Reshaping a nanobody against CutA

The target was the divalent-cation tolerance protein CutA from Alphaproteobacteria: MTEALRLLYVTTADAEEARSIGRAAVEAGLAACANVLPAMTSIYRWQGAVEEAGEAVLILKTRAALVAAATDLIRERHSYDLPCVVALPIVGGNRGFLDWIVAETGPRDAR

The starting binder was this 126-residue nanobody: QVQLVESGGGPVEAGGSLRLSCAASGRTFSKYAFAWFRQAPGKEREFLSVLNRKGKIISIADSVKGRFTMSRDPAKITVYLQMNGLKPEDTAVYYCAATGGLAIGPMRKPSDYDDWGQGTQVTVSS

Modelled complex:
């Protein structure tokens, strides 16, 4: 039985916020790693208009069982009132890396 | 809606510091995000910094990062801009702005804000 794994796709105001949240998630054992993409352009509807803004992307790699806790950590630390935090399935890949995600997540002392 | 009144501007020598205050009329202070903008003569308003409703910085402009620090004090119903290492190019009218909407993005444009103060002049001499 393979552990179900997820990417969490998160947008932040800038790279510094992405790094801060990513570090907190990894330190808490809620993600095995965090990737920070320092710049992207968001296009979104706000107050009846289509807007553009520069933002950063944070990607976390974790177990499906930890998505709720990781989302809570992100919401608590995030500067937005309604931040983008969405989970995407990891449907396969390098087995050694996927096993490593499982090994590096969850309560550190209980593993 | 919130009424905003800026204060603390004035003349200052290059390298000096000023602390600007923005007093808010306060029934809904805890529901608002606040920003500072500035406008030099003949230029468009420039975004500086924005705080969410809980006092966390959403964005800060690269031009002032490390020199300016924004904060809020719910007890005094006031938003602050601490400006250090001031340069002649910081000379401008400084505006406080507010919105009661949820912050769902980086909130760097004047159009993101519903309420504006009348501004306070900062003049930095060489």
């Amino acid at each position: 039985m393979t552990e179900a794994l997820r990417l969490l796709y998160v947008t932040t105001a800038d790279a510094e916020e992405a790094r801060s949240i990513g570090r907190a998630a990894v330190e808490a054992g809620l993600a095995a790693c965090a990737n920070v993409l320092p710049a992207m352009t968001s296009i979104y509807r706000w107050q009846g208009a289509v807007e553009e803004a520069g933002e950063a992307v944070l990607i976390l790699k974790t177990r499906a069982a930890l998505v709720a806790a990781a989302t809570d950590l992100i919401r608590e630390r995030h500067s937005y009132d309604l931040p983008c935090v969405v989970a995407l399935p990891i449907v396969g890949g390098n087995r050694g890396f996927l096993d490593w995600i499982v090994a590096e997540t969850g309560p550190r002392d209980a593993r | 809606q919130v009424q905003l009144v800026e204060s603390g501007g004035g003349p200052v020598e290059a390298g000096g510091s000023l602390r600007l205050s923005c007093a808010a009329s306060g029934r809904t202070f805890s529901k608002y995000a606040f920003a500072w903008f500035r406008q030099a003569p003949g230029k468009e308003r420039e975004f500086l910094s924005v705080l969410n409703r809980k006092g966390k910085i959403i964005s800060i402009a690269d031009s002032v990062k490390g020199r300016f620090t924004m904060s809020r004090d719910p007890a005094k119903i006031t938003v602050y801009l601490q400006m250090n290492g001031l340069k002649p190019e910081d000379t401008a009218v400084y505006y406080c702005a507010a919105t009661g909407g949820l912050a769902i993005g980086p909130m760097r444009k004047p159009s993101d804000y519903d309420d504006w103060g009348q501004g306070t002049q900062v003049t930095v001499s060489s």

Residues are numbered sequentially along each chain, without an antibody numbering scheme. The site on CutA included a strand region bearing Y44 and W46, the adjoining Q47, an acidic stretch from E51 to E55, and a loop from H78 to L82. The nanobody's CDR2 lay along that loop, while its CDR3 reached across to the strands. All structures and binding outcomes here were computed, and none was measured.

1. The sequence containing P106Y/D112E/D114T was predicted to bind far more loosely than the start, our first incumbent. In CDR3, P106 had rested against the target's A53 and E55, while D112 and D114 only grazed W46 and Q47. The mutant could not be placed reliably. Replacing a rigid proline with a bulky tyrosine may have disturbed the loop, but no change was isolated.

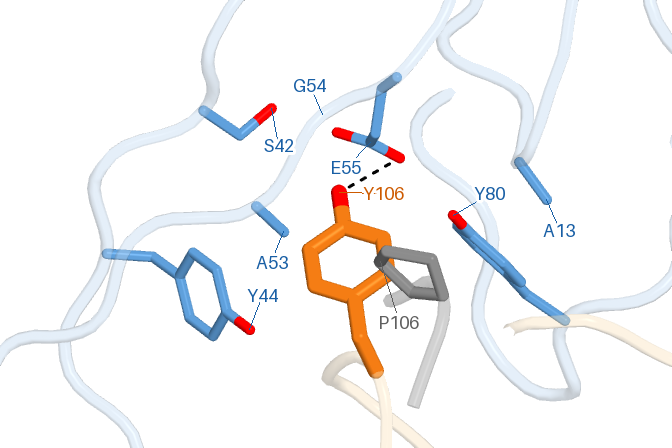
P106Y near target A53, G54 and E55, with the old side chain gray, the new one orange and target residues blue. Each close-up shows one of several predicted models, with close polar atoms joined by dashes; the discussion ignores those that don't recur across predictions.

2. For I58H/I104D/R108T, computed binding was far weaker than the incumbent's. I58 in CDR2 had lain against the target's S79 and Y80. In CDR3, I104 had met W46 and L82, and R108 had hydrogen-bonded to the backbone of A13 and G54. No dependable complex emerged. Putting a carboxylate against a hydrophobic patch was one plausible cost.

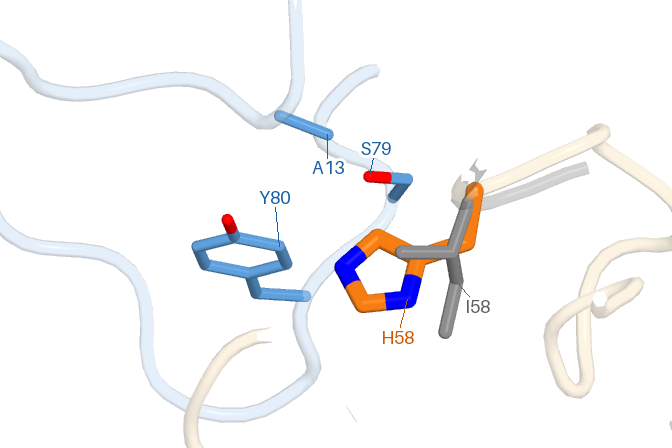
I58H beside target A13, S79 and Y80.

3. The R53L/K56S mutant was expected to bind about as strongly as the incumbent. In CDR2, L53 traded a salt bridge with the target's D81 for side-chain contact and a backbone hydrogen bond, while S56 lost the lysine's contacts with R77 and S79. CDR3 gained contacts with Y44 and W46, which may have compensated. The starting design stayed.

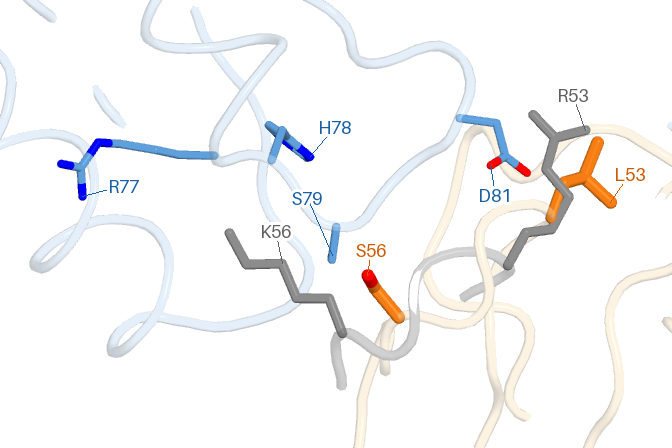
R53L and K56S near target R77, H78, S79 and D81.

4. With S59T/A103L, predicted tightness was essentially unchanged, and the incumbent remained. T59 in CDR2 settled against the target's A13. L103 in CDR3 kept its backbone bonding to D81 but lost that to L82, and small gains and losses elsewhere seemed to cancel. Position 103 apparently worked mainly through its backbone.

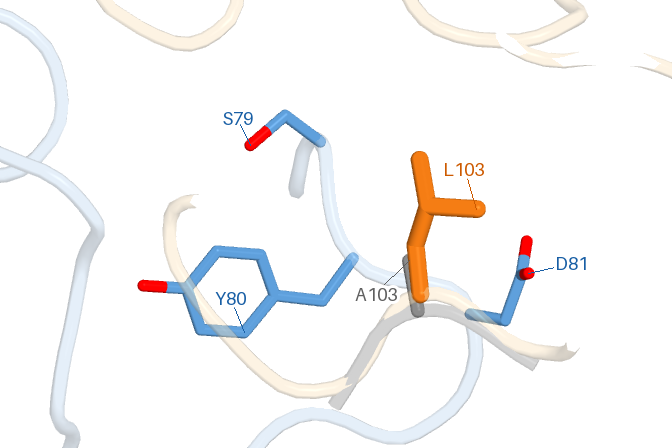
A103L beside target S79, Y80 and D81.

5. For K54R/T99N, modelled binding was stronger than the incumbent's. K54 in CDR2 had made no lasting contact, whereas arginine, with its longer reach, hydrogen-bonded to the target's H78 backbone. In CDR3, T99 had only brushed Q47, but N99 hydrogen-bonded to it and leaned on W46. The binder's L102 and M107 also gained contacts with W46. Either change could have helped, and both were carried forward.

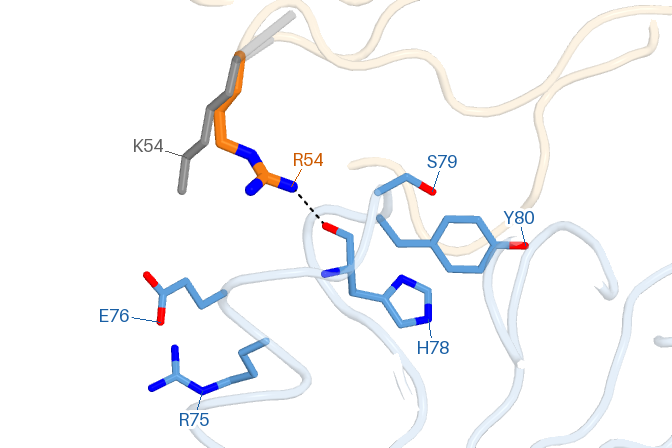
K54R beside the target stretch from R75 to Y80.

6. The L102V/I104S/M107V mutant was predicted to bind far less strongly than the incumbent. All three changes shortened CDR3 side chains around the target's W46. V102 lost the backbone bond to W46 and close contact with D81, S104 kept L82 but let go of Y44 and W46, and V107 scarcely reached W46. The binder's N99 also lost its bond to Q47. I infer that this aromatic surface needed fuller hydrophobic cover.

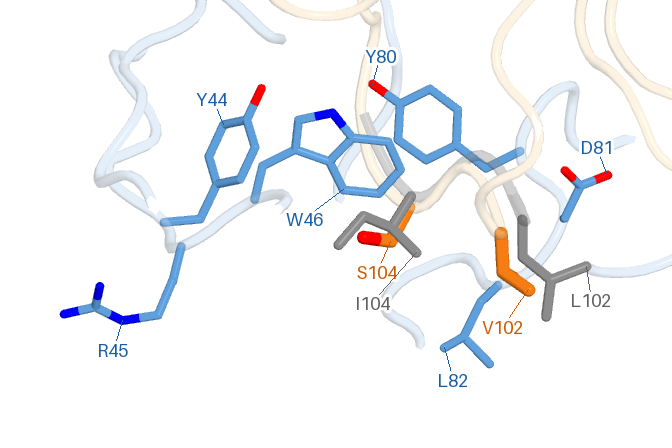
L102V and I104S near target Y44, W46, D81 and L82.

7. The sequence containing L102F/I104F/D112P was also computed to bind far more loosely. L102 and I104 had fitted against the target's W46, D81 and L82, and D112 had touched W46. With no trustworthy placement, the cause remained open. A rigid ring at 104 might have crowded the patch, or proline at 112 might have distorted CDR3.

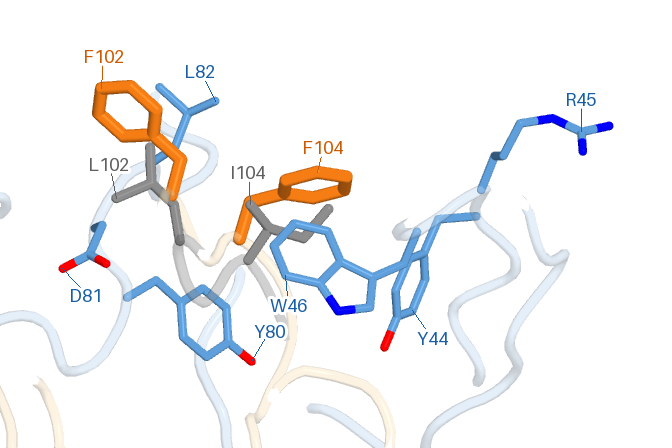
L102F and I104F near target Y44, W46, D81 and L82.

8. For G101W/A103S/D112N, predicted binding was stronger than the incumbent's. Where G101 had offered almost nothing, W101 lay against the target's W46 and Q47 and hydrogen-bonded to Q47. S103 kept the backbone pairing with D81 and L82, and its hydroxyl added bonds to D81. D112 had sat near the like-charged E51, whereas neutral N112 hydrogen-bonded to it and still touched W46. The credit could not be divided among these CDR3 changes, and all were carried forward.

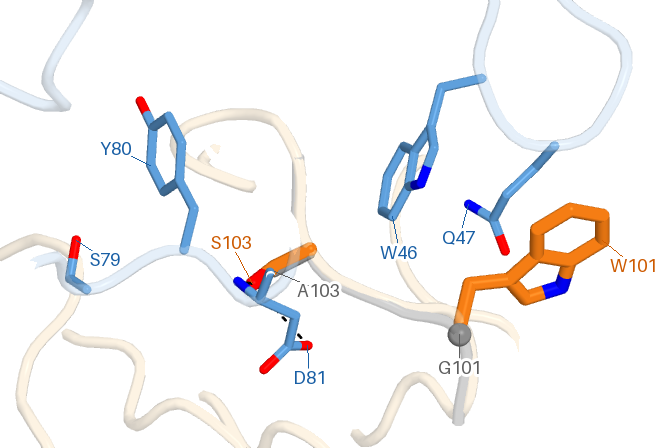
G101W and A103S near target W46, Q47 and D81.

9. The A33S/I57E/P110E mutant was expected to bind about as strongly as the incumbent, which stayed. Position 33 in CDR1 and position 110 in CDR3 made no persistent target contact before or after, and position 57 in CDR2 merely skimmed S79. The binder's K56 came to rest on S79, with no evident benefit.

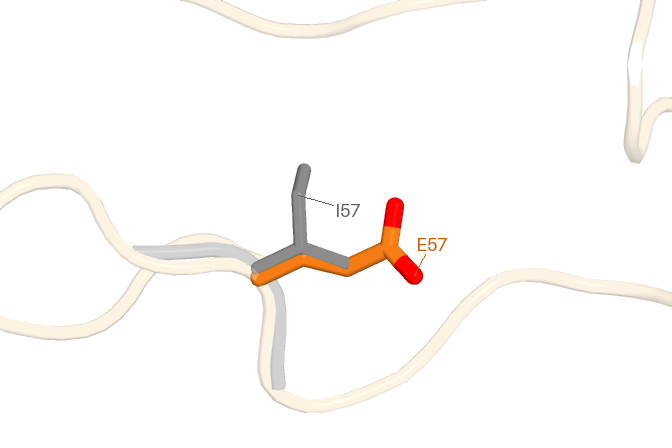
I57E, with no target residue close enough to be drawn.

10. With I58F/W101Y/L102F, modelled tightness again hardly moved, and the incumbent was kept. F58 covered the target's S79 and Y80 as isoleucine had. Y101 still met W46 and Q47 but lost the hydrogen bond, while F102 kept the leucine's contacts and added L82. Elsewhere in the binder, R54 gained a bond to the E76 backbone and N99 slipped off W46. These aromatics seemed acceptable, so L102F alone was unlikely to explain mutant 7.

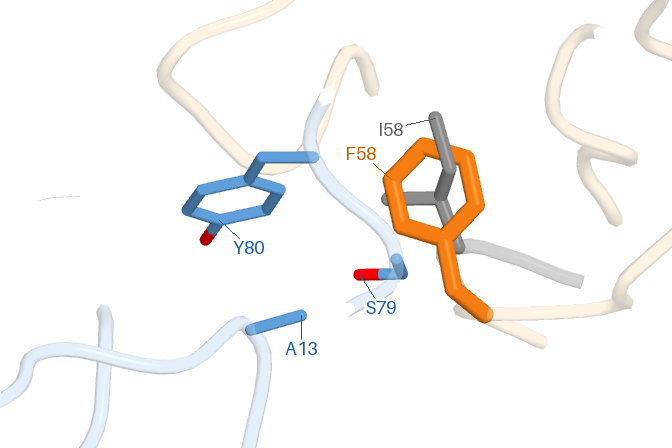
I58F beside target A13, S79 and Y80.

11. For R54M/I57P/D114K, computed binding was far weaker than the incumbent's. R54 had bonded to the target's H78 backbone, while I57 and D114 were peripheral. The mutant found no convincing position on CutA. Methionine could not supply arginine's hydrogen bond, and proline might have bent CDR2, though neither explanation was tested alone.

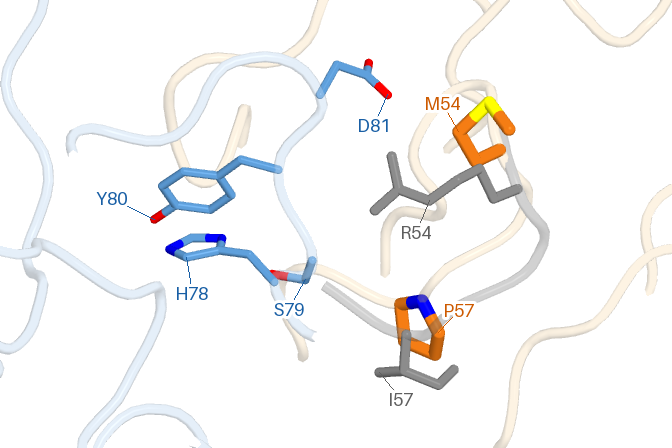
R54M and I57P near the target loop from H78 to D81.

12. The N52G/I57E/P110E mutant was predicted to bind more strongly than the incumbent, and replaced it. In CDR2, G52 gave up the asparagine's bond to the target's S79 backbone. E57 and E110 stayed peripheral and K56 again met S79, just as in mutant 9, so the comparison pointed toward N52G. The contacts did not explain the gain, though glycine may have let the loop settle more comfortably.

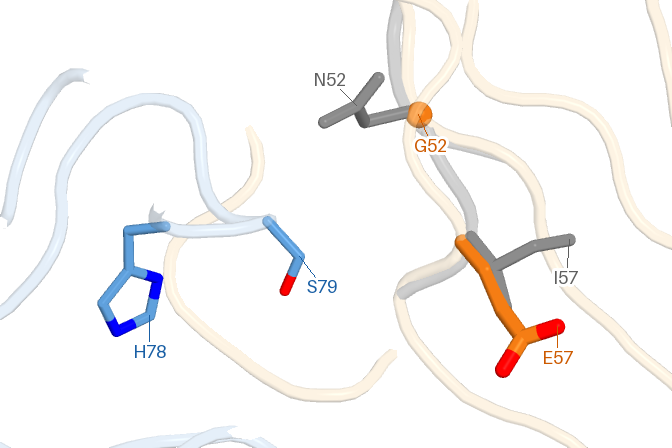
N52G and I57E near target H78 and S79.

13. The sequence containing K56R/E57G/R108K was computed to bind about as tightly as the incumbent, which remained. R56 touched the target's R77 as well as S79, and G57 stayed at the margin. K108 lost the arginine's bonds to the A13 and G54 backbone, suggesting that these were dispensable or offset by the other changes.

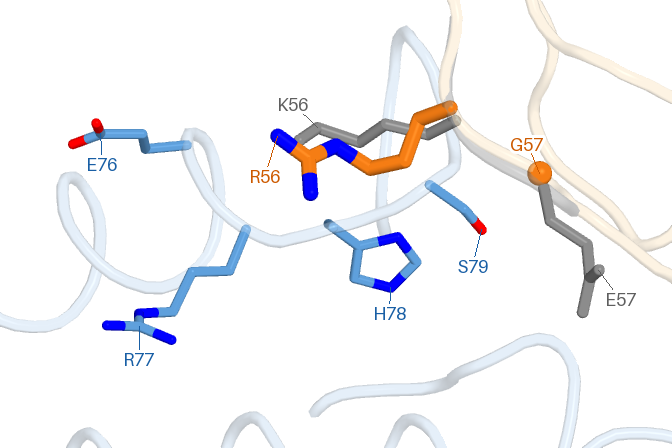
K56R and E57G near the target stretch from E76 to S79.

14. For R54Y/I58F, predicted binding was far weaker than the incumbent's. By now R54 was bonding to the backbone of the target's H78 and Y80 and forming a salt bridge with D81. Y54 merely rested against D81. F58 preserved the contacts with S79 and Y80 and had been tolerated in mutant 10, so losing the arginine was the likelier cause.

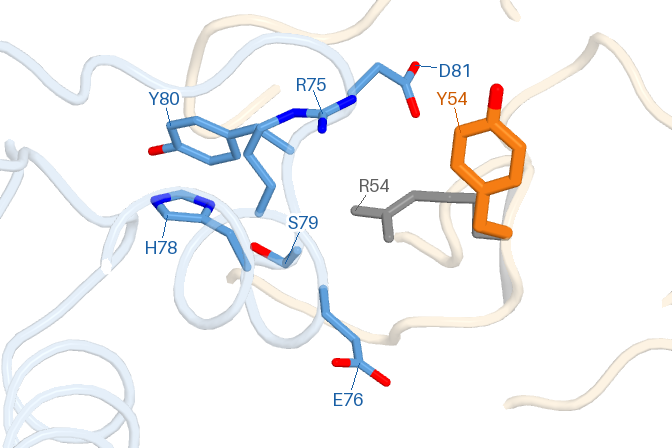
R54Y beside the target stretch from R75 to D81.

15. The W101S/M107Y/K109H mutant was expected to bind far less strongly than the incumbent. W101 and M107 had flanked the target's W46, and K109 had formed a salt bridge with E51 and a bond to the E52 backbone. No reliable arrangement was found. Losing the large ring, reshaping position 107 or removing a dependable positive charge could each have contributed.

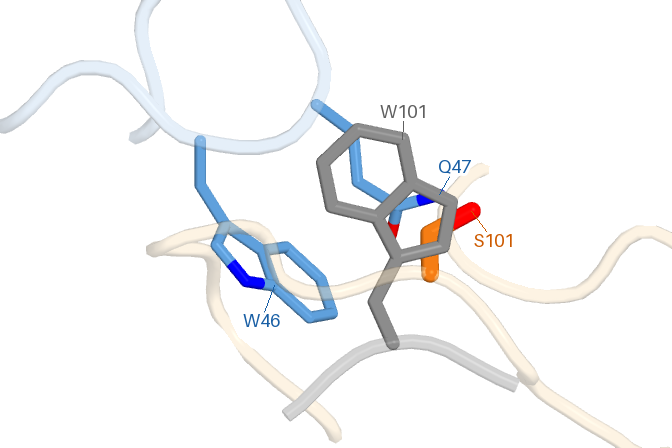
W101S near target W46 and Q47, with the mutant laid onto the earlier design's pose.

16. With R53Y/P106A/D114W, modelled binding was far looser than the incumbent's. R53 had lain against the target's D81 and P106 against A53 and E55, while D114 hardly reached Q47. The mutant's placement was too uncertain to read. As in mutant 1, positions 106 and 114 changed together, so their roles could not be separated.

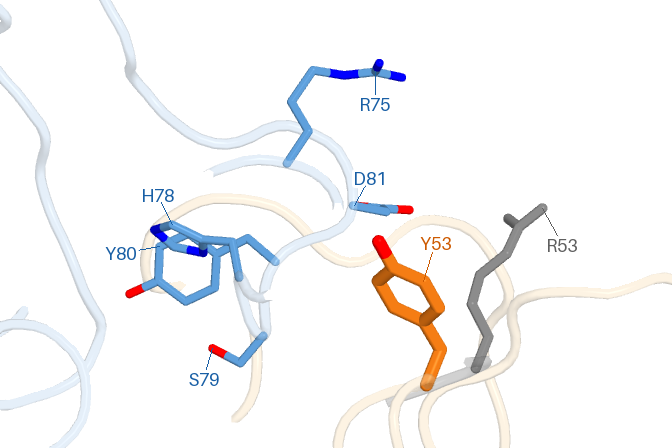
R53Y near target R75 and the loop from H78 to D81.

The best design overall was mutant 12, which carried N52G/K54R/I57E/T99N/G101W/A103S/P110E/D112N. It was predicted to bind far more strongly than the start, with a confidently modelled interface.

Its sequence was: QVQLVESGGGPVEAGGSLRLSCAASGRTFSKYAFAWFRQAPGKEREFLSVLGRRGKEISIADSVKGRFTMSRDPAKITVYLQMNGLKPEDTAVYYCAANGWLSIGPMRKESNYDDWGQGTQVTVSS

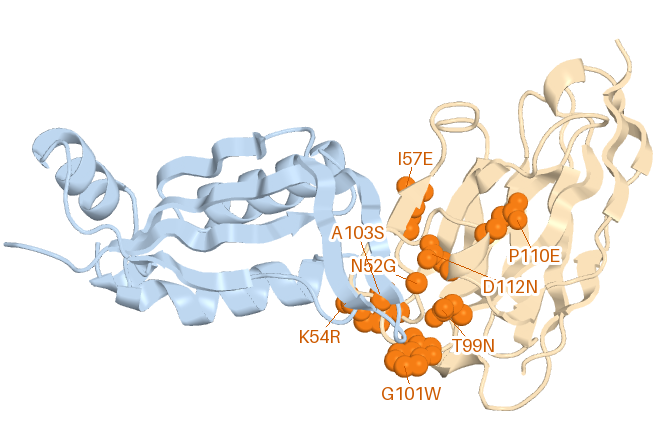
The whole final complex, with the target pale blue, the binder pale orange and side chains that differ from the start as orange spheres.

So what did this target want? Around its Y44, W46 and L82, the predictions favored generous hydrophobic cover from CDR3: an aromatic at 101, leucine or phenylalanine at 102, isoleucine at 104 and methionine at 107. At the target's H78 to D81 loop, they favored arginine at binder position 54, a hydrophobic side chain at 58 and backbone pairing from serine at 103, with glycine at 52 a probable help. Asparagines at 99 and 112 suited the target's Q47 and E51, and the binder's K109 and framework K65 complemented E51 and E16.

Binder positions 56 and 110 appeared forgiving. The predictions argued against shrinking the side chains around the target's W46, making 104 polar or giving up the arginine at 54. They also advised caution in replacing P106 or adding prolines to the binding loops, although those lessons all came from combined changes.